Designing a nanobody against a C-type lysozyme inhibitor domain protein

A tryptophan on a beta strand marks the binding site on our target, a C-type lysozyme inhibitor domain-containing protein from Symbiopectobacterium. Hydrophobic strand residues make up much of the site, alongside polar side chains and loops.

Target sequence: MNYRAVIPLALLLLLTAGCSAPQGMNCQGEVKTLPGHPIGMTSAIIIDNTVAFSVLMPKQRIESGLLHSVDSSRYVPWAVTKEGYLAQRLSGNRFCIINPEKNEYTIYQCQ

Starting nanobody: QVQLVESGGGSVQAGGSLRLSCAASGNTSSINSMGWFRQAPGKEREGVAALGTRDGTTYYADSVKGRFTVSLDNAKNTVYLQMNSLKPEDTALYYCAAMPPPGVVVTLDPELYNYWGQGTQVTVSA

A model of the two together, with the target as the first chain:
Amino acid sequence: MNYRAVIPLALLLLLTAGCSAPQGMNCQGEVKTLPGHPIGMTSAIIIDNTVAFSVLMPKQRIESGLLHSVDSSRYVPWAVTKEGYLAQRLSGNRFCIINPEKNEYTIYQCQ
Amino acid sequence: QVQLVESGGGSVQAGGSLRLSCAASGNTSSINSMGWFRQAPGKEREGVAALGTRDGTTYYADSVKGRFTVSLDNAKNTVYLQMNSLKPEDTALYYCAAMPPPGVVVTLDPELYNYWGQGTQVTVSA
């Protein structure tokens, strides 16, 4: 009669706690040479938690790591990735990845 | 953190010259590129000149090539913009900007610059 009808309250609370995880954004990236000449377009999913972001692509994942943000009113938060890229969080829906070895950068605009 | 302070703006007649200065202070070792930008009333901000602080590489907008020269004084952490043969269309608020490491990026794209000054006015009368 009794064990089939009762879901433990603790189990329900655990299920609801997982629903607040950050979501990825669909983003389009304009690829430019370092002088600013456009050379192409790309796309990615970006996961942003304000202090770091991840750029997800089919064959590559870029992690910003912890962003440096000393004075957010005057400075763009930034970090150096393990690949040696400069990652910049321009806004909550705009992100930049600079690849100095290829003389290229990508600015992602997210929906 | 880095602070940028522009100076040297003013009024001049067409054909004249001005020299702008941008003094950098704070964690200046984190600066690998600096640029000059300008904004005229009712127009978008545009790049004028950029300089790589480590290798001295420069890049100029076509509208200023041959008239403007960007240079660096490492001892003073100061970047200059020498503006010669000034024209009324050069009238604008001029900004200094800087880009942090790791790479040297010589670009006129303002979206890549992280540190900005408050600007100095240049007015060129006919």

All structures and binding effects here are computed, not measured, and may be mistaken. Numbering runs sequentially along each chain and follows no antibody scheme. Every mutation is in the binder, and each mutant is compared with the parent sequence, the best design so far. Mutated positions lie in the CDR3 loop unless noted.

1. What do P to V at position 100 and N to D at position 114 do to binding? P100 rests against target W78, while N114 hydrogen-bonds to target Q88 and the V76 backbone. Prediction: They impair it. No reliable binding pose emerges, so neither mutation can be singled out.

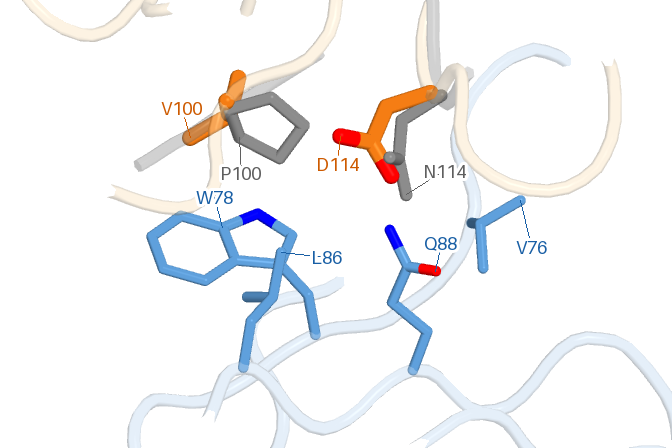
Mutations P to V at 100 and N to D at 114, overlaid on the parent pose near target V76, W78 and Q88, with old side chains gray, new ones orange and target residues blue. Here and below, any dashes link polar atoms that lie close in one sampled model; a bond that most other predictions lack is treated as absent in the text.

2. How do P to F at position 101 and T to D at position 107 alter the interaction? P101 grazes target W78 and L86, and T107 hydrogen-bonds to the backbone of target L34. Prediction: The interaction is diminished. The new contacts are uncertain, but removing proline may relax the loop, and aspartate lacks threonine's hydroxyl.

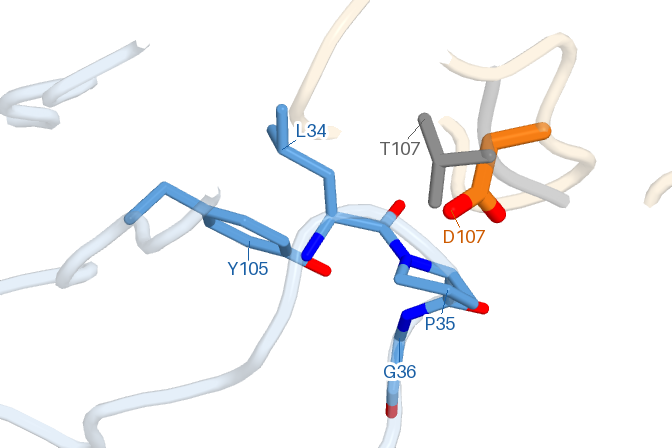
T to D at 107, near target L34 and P35.

3. Do T to L at position 107 and N to D at position 114 make the nanobody bind better? The old residues hydrogen-bond to the target backbone at L34 and V76, respectively. Prediction: No, it binds worse. The pose is unresolved, perhaps because neither new side chain can donate a hydrogen bond.

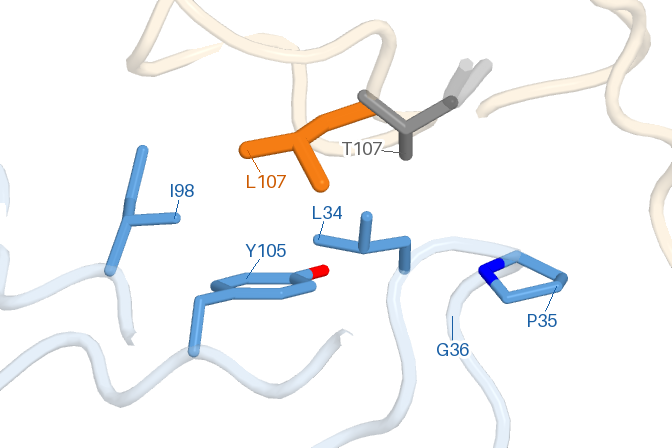
T to L at 107, near target L34, I98 and Y105.

4. What happens to affinity with L to V at position 108 and D to Y at position 109? L108 brushes target P35, while D109 forms a salt bridge with target K32 and a hydrogen bond with target Y105. Prediction: Modelled affinity falls. No dependable pose is found, and losing the charge pair may contribute.

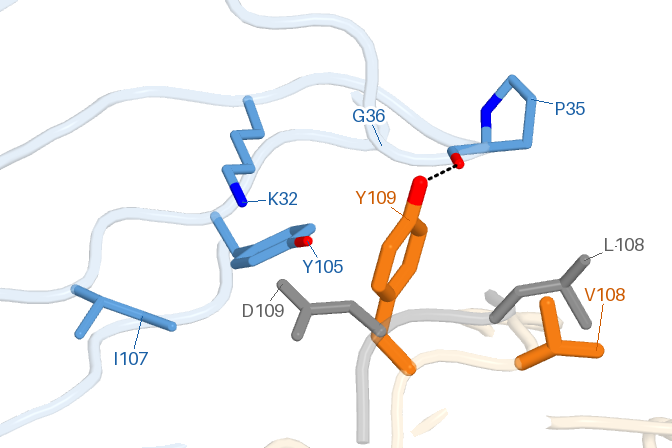
L to V at 108 and D to Y at 109, near target K32, P35 and Y105.

5. Good or bad for binding: T to V at position 107 with Y to S at position 115? T107 bonds to the target's L34 backbone, and Y115 lies against target Y75. Prediction: Bad. The arrangement is uncertain, but the missing threonine hydroxyl or the missing aromatic ring could be responsible.

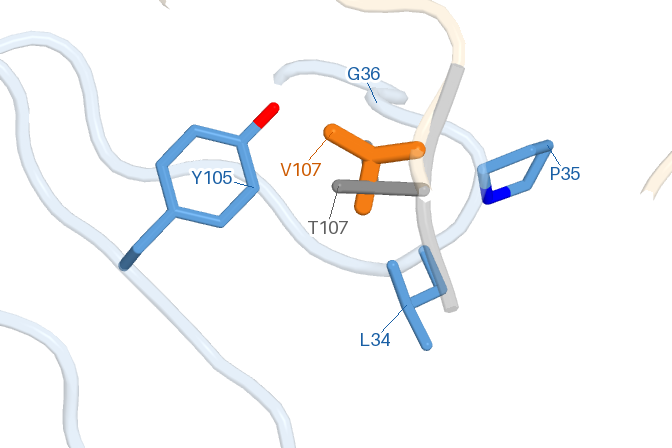
T to V at 107, near target L34 and P35.

6. What do P to V at position 102 and N to W at position 114 do to the interaction? P102 touches target V80 and L86, and N114 bonds to target V76 and Q88. Prediction: They loosen it. The model cannot place this mutant reliably; tryptophan may be too bulky, or the loop may need proline's stiffness.

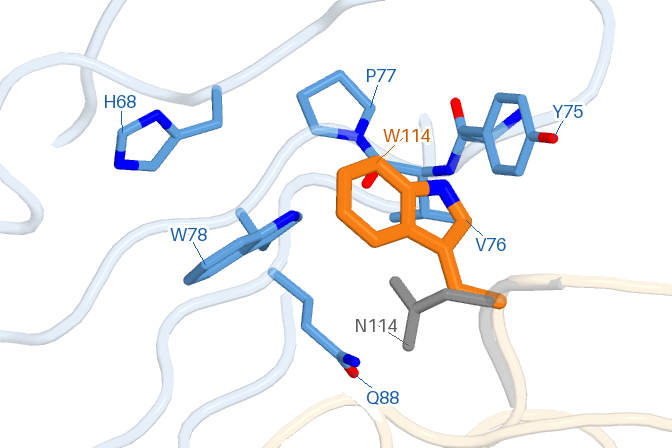
N to W at 114, overlaid on the parent pose near target V76, W78 and Q88.

7. How does binding respond to P to L at position 100 and L to G at position 112? P100 meets target W78, and L112 nestles among target C96, I98 and Y105. Prediction: It is impaired. No clear pose emerges, though glycine would plausibly leave that hydrophobic patch uncovered.

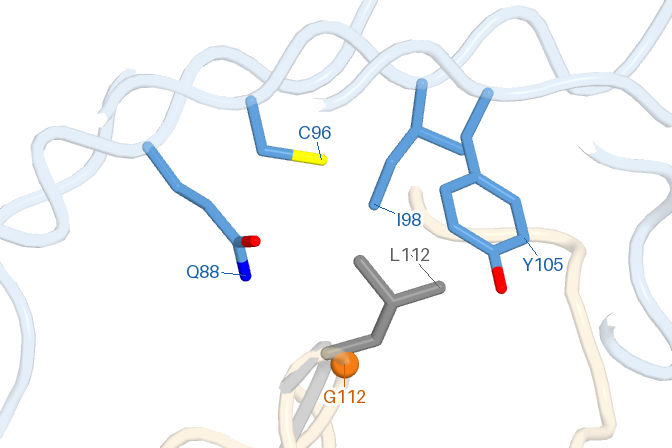
L to G at 112, overlaid on the parent pose near target C96, I98 and Y105.

8. How do Y to I at position 59, in CDR2, and L to S at position 112 change the interaction? Y59 leans on target P35, while L112 covers target C96, I98 and Y105. Prediction: It is diminished. Contacts are unresolved, but a second setback on replacing L112 suggests that nonpolar bulk matters there.

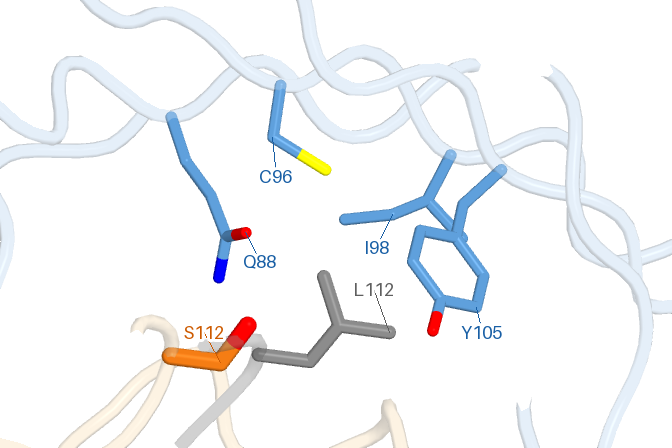
L to S at 112, near target C96, I98 and Y105.

9. Does binding improve with P to A at position 101 and E to S at position 111? P101 skims target W78 and L86, while E111 forms a salt bridge with target R94 and touches target I107. Prediction: No, it worsens. The pose is uncertain, and serine's lack of a charge to pair with R94 is one possible cause.

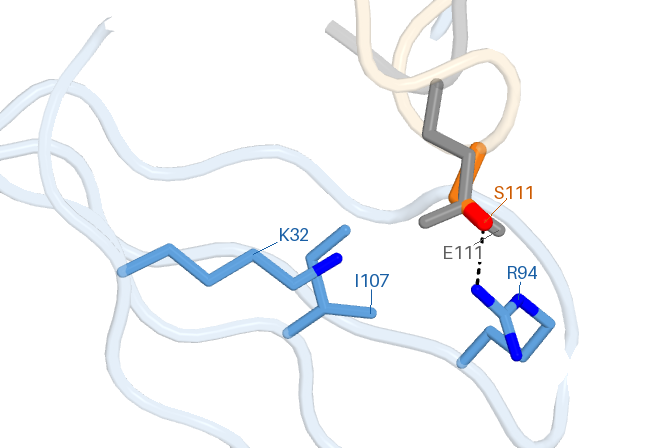
E to S at 111, near target R94 and I107.

10. What happens to affinity with M to R at position 99 and P to V at position 100? M99 has no lasting target contact, and P100 sits against target W78. Prediction: Modelled affinity rises sharply, and this mutant becomes the parent sequence. R99 hydrogen-bonds to target Q88, and V100 meets target Y75. Binder P101 now settles against target W78 and Q88, while binder L108 gains a backbone-to-backbone hydrogen bond with target P35. A long hydrogen-bond donor and one less proline may together reseat the loop, though their shares cannot be separated.

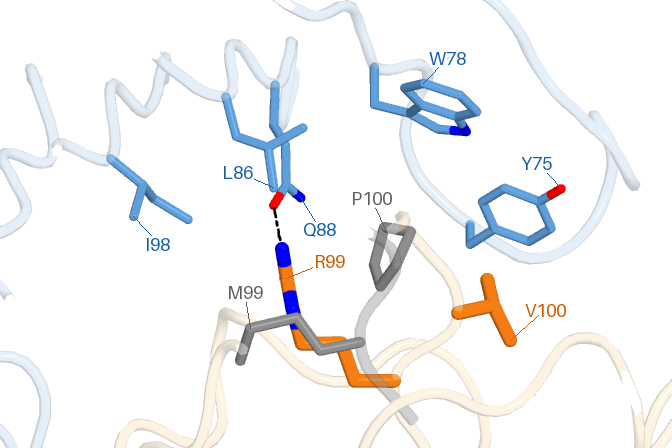
M to R at 99 and P to V at 100, near target Y75, W78 and Q88.

11. Good or bad for binding: R to Y at position 99 with P to Q at position 102? R99 bonds to target Q88, and P102 now rests on target W78. Prediction: Very bad. No trustworthy pose remains. Tyrosine may not reproduce arginine's hydrogen bond, and flexible, polar glutamine may suit the tryptophan ring poorly.

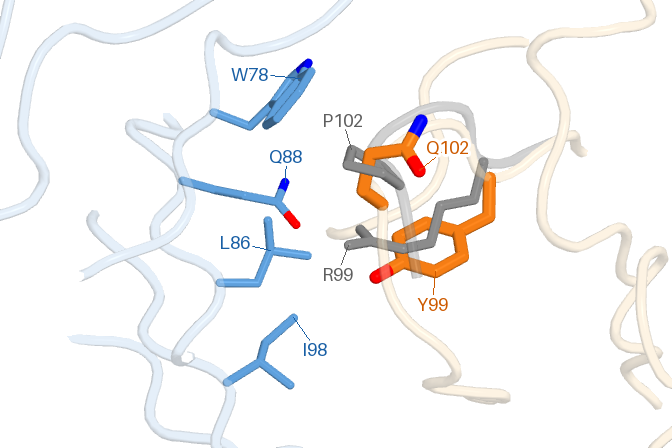
R to Y at 99 and P to Q at 102, overlaid on the parent pose near target W78 and Q88.

12. How do Y to I at position 59 and V to Y at position 105 alter the interaction? Y59, in CDR2, contacts target P35, and V105 touches target L34 and I98. Prediction: It is greatly diminished. I59 still reaches P35, while the new tyrosine keeps I98 but loses L34. A compact side chain may fit better at 105, although losing the ring at 59 could also matter.

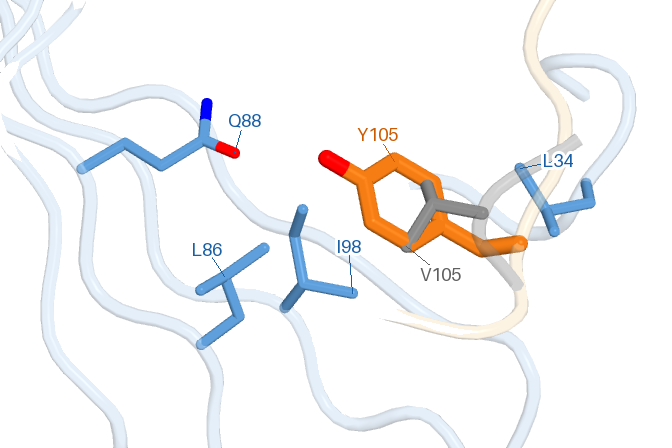
V to Y at binder position 105, near target L34 and I98.

13. Do V to H at position 105 and E to A at position 111 improve binding? V105 contacts target L34 and I98, and E111 pairs with target R94. Prediction: No, the mutant binds far worse. Its placement is unclear, but histidine may be too polar for those neighbors, and alanine cannot form the salt bridge.

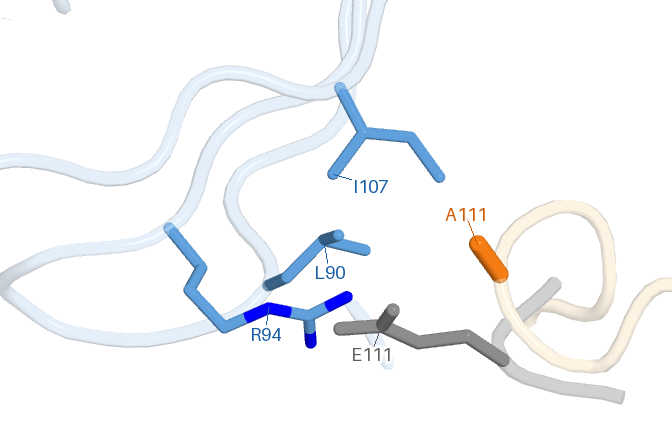
E to A at 111, near target L90, R94 and I107.

14. What happens to affinity with T to I at position 57, in CDR2, and N to D at position 114? T57 has no stable target contact, and in this parent sequence N114 only grazes target R74 and V76. Prediction: Computed affinity rises, and both mutations join the parent sequence. I57 makes no steady contact, and D114 still only grazes the same pair. Binder V100 gains contact with target V70, while binder L108 loses its backbone bond to target P35. Aspartate may complement R74's positive charge, and unlike in mutants 1 and 3, it replaces an asparagine with no hydrogen bonds to the target. Neither mutation is tested alone, however.

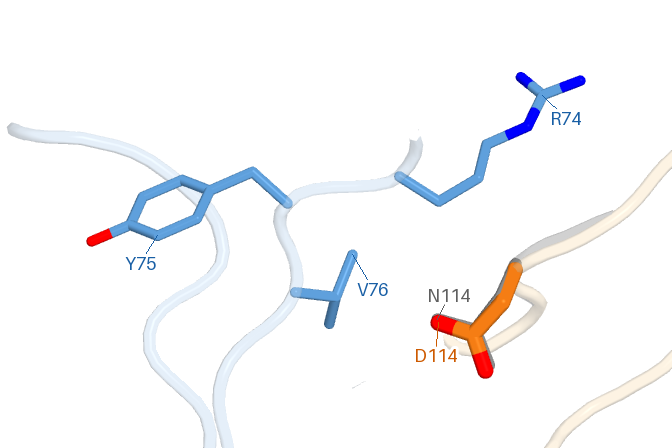
N to D at 114, near target R74, Y75 and V76.

15. What do S to A at position 33, in CDR1, and G to L at position 56, in CDR2, mean for binding? Neither old residue consistently touches the target. Prediction: They impair it. The replacements make no steady contact either, but binder Y115 stops resting against target D71, suggesting an indirect effect.

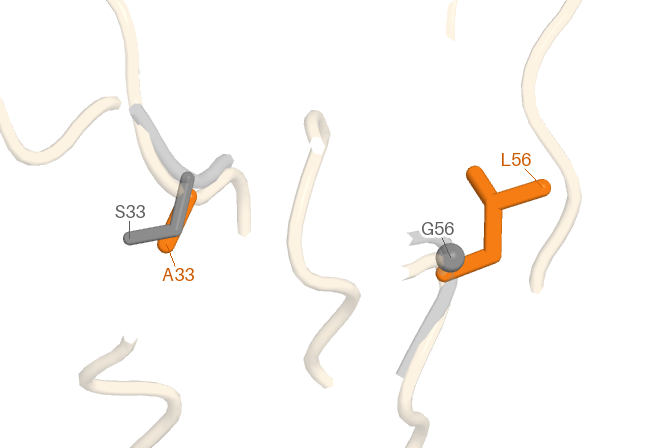
S to A at 33 and G to L at 56, with no target residue close enough to draw.

16. How do G to L at position 56, in CDR2, and V to D at position 104 alter the interaction? Both old residues lack a regular target partner. Prediction: It is greatly diminished. The new residues also lack partners, so the contacts do not explain the drop.

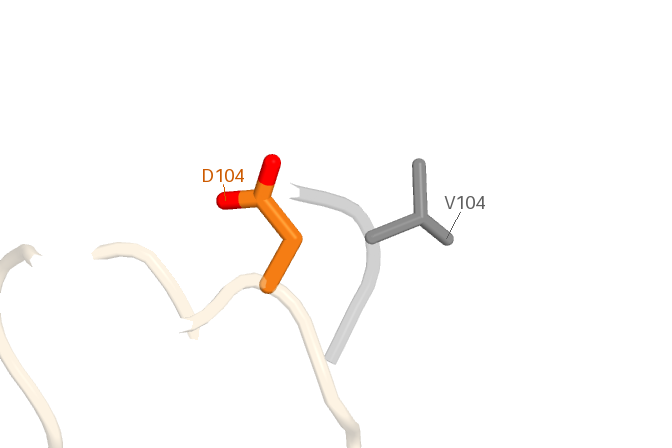
V to D at 104, with no target residue close enough to draw.

17. Good or bad for binding: R to M at position 99 with T to I at position 107? R99 hydrogen-bonds to target Q88, and T107 to the target's L34 backbone. Prediction: Very bad. The model finds no convincing pose, plausibly because neither nonpolar replacement can supply those side-chain bonds.

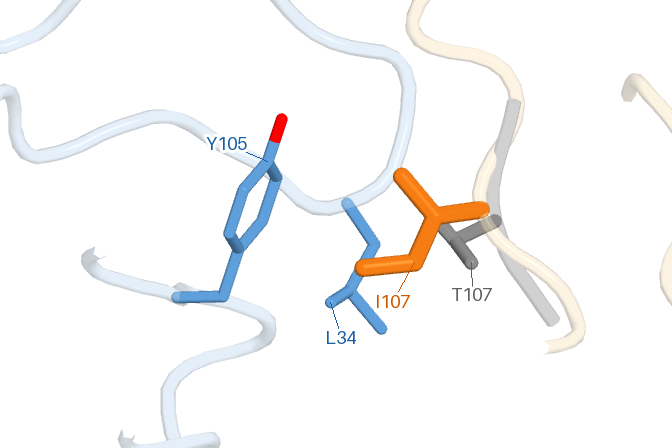
T to I at binder position 107, near target L34 and Y105.

The best design is mutant 14, predicted to bind far better than the starting nanobody. It carries T to I at position 57, M to R at position 99, P to V at position 100 and N to D at position 114.

Final sequence: QVQLVESGGGSVQAGGSLRLSCAASGNTSSINSMGWFRQAPGKEREGVAALGTRDGITYYADSVKGRFTVSLDNAKNTVYLQMNSLKPEDTALYYCAARVPPGVVVTLDPELYDYWGQGTQVTVSA

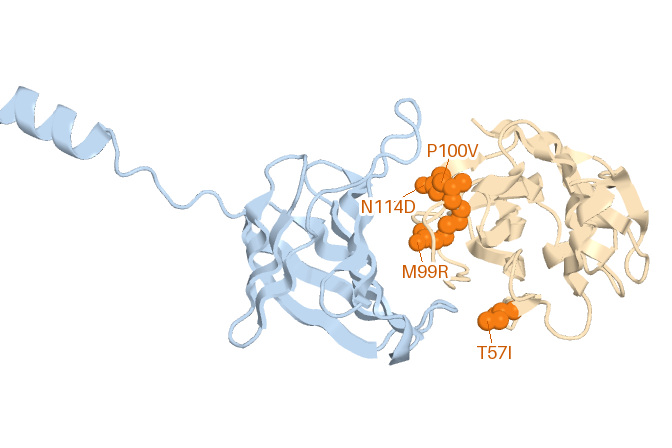
The final complex, with the target pale blue, the binder pale orange and side chains that differ from the start as orange spheres.

What does this target want from a binder? Because the mutations come in pairs, preferences at single positions are inferences. The predictions favor a CDR3 that covers the strands with nonpolar side chains: prolines at 101 and 102 against target W78, a compact valine at 105 against target I98, and leucine at 112 against target C96 and Y105. On the target's loops, binder V100 meets V70, binder Y59 and L108 meet P35, and binder Y115 meets D71 and R74.

The predictions also favor specific polar partners: arginine at 99 for target Q88, threonine at 107 for the target's L34 backbone, aspartate at 109 for target Y105 and glutamate at 111 for target R94. Aspartate at 114 appears acceptable where it costs no hydrogen bonds. They disfavor mutants that remove those polar partners, shrink L112, enlarge V105 or put leucine at 56, even though that last position makes no steady contact with the target.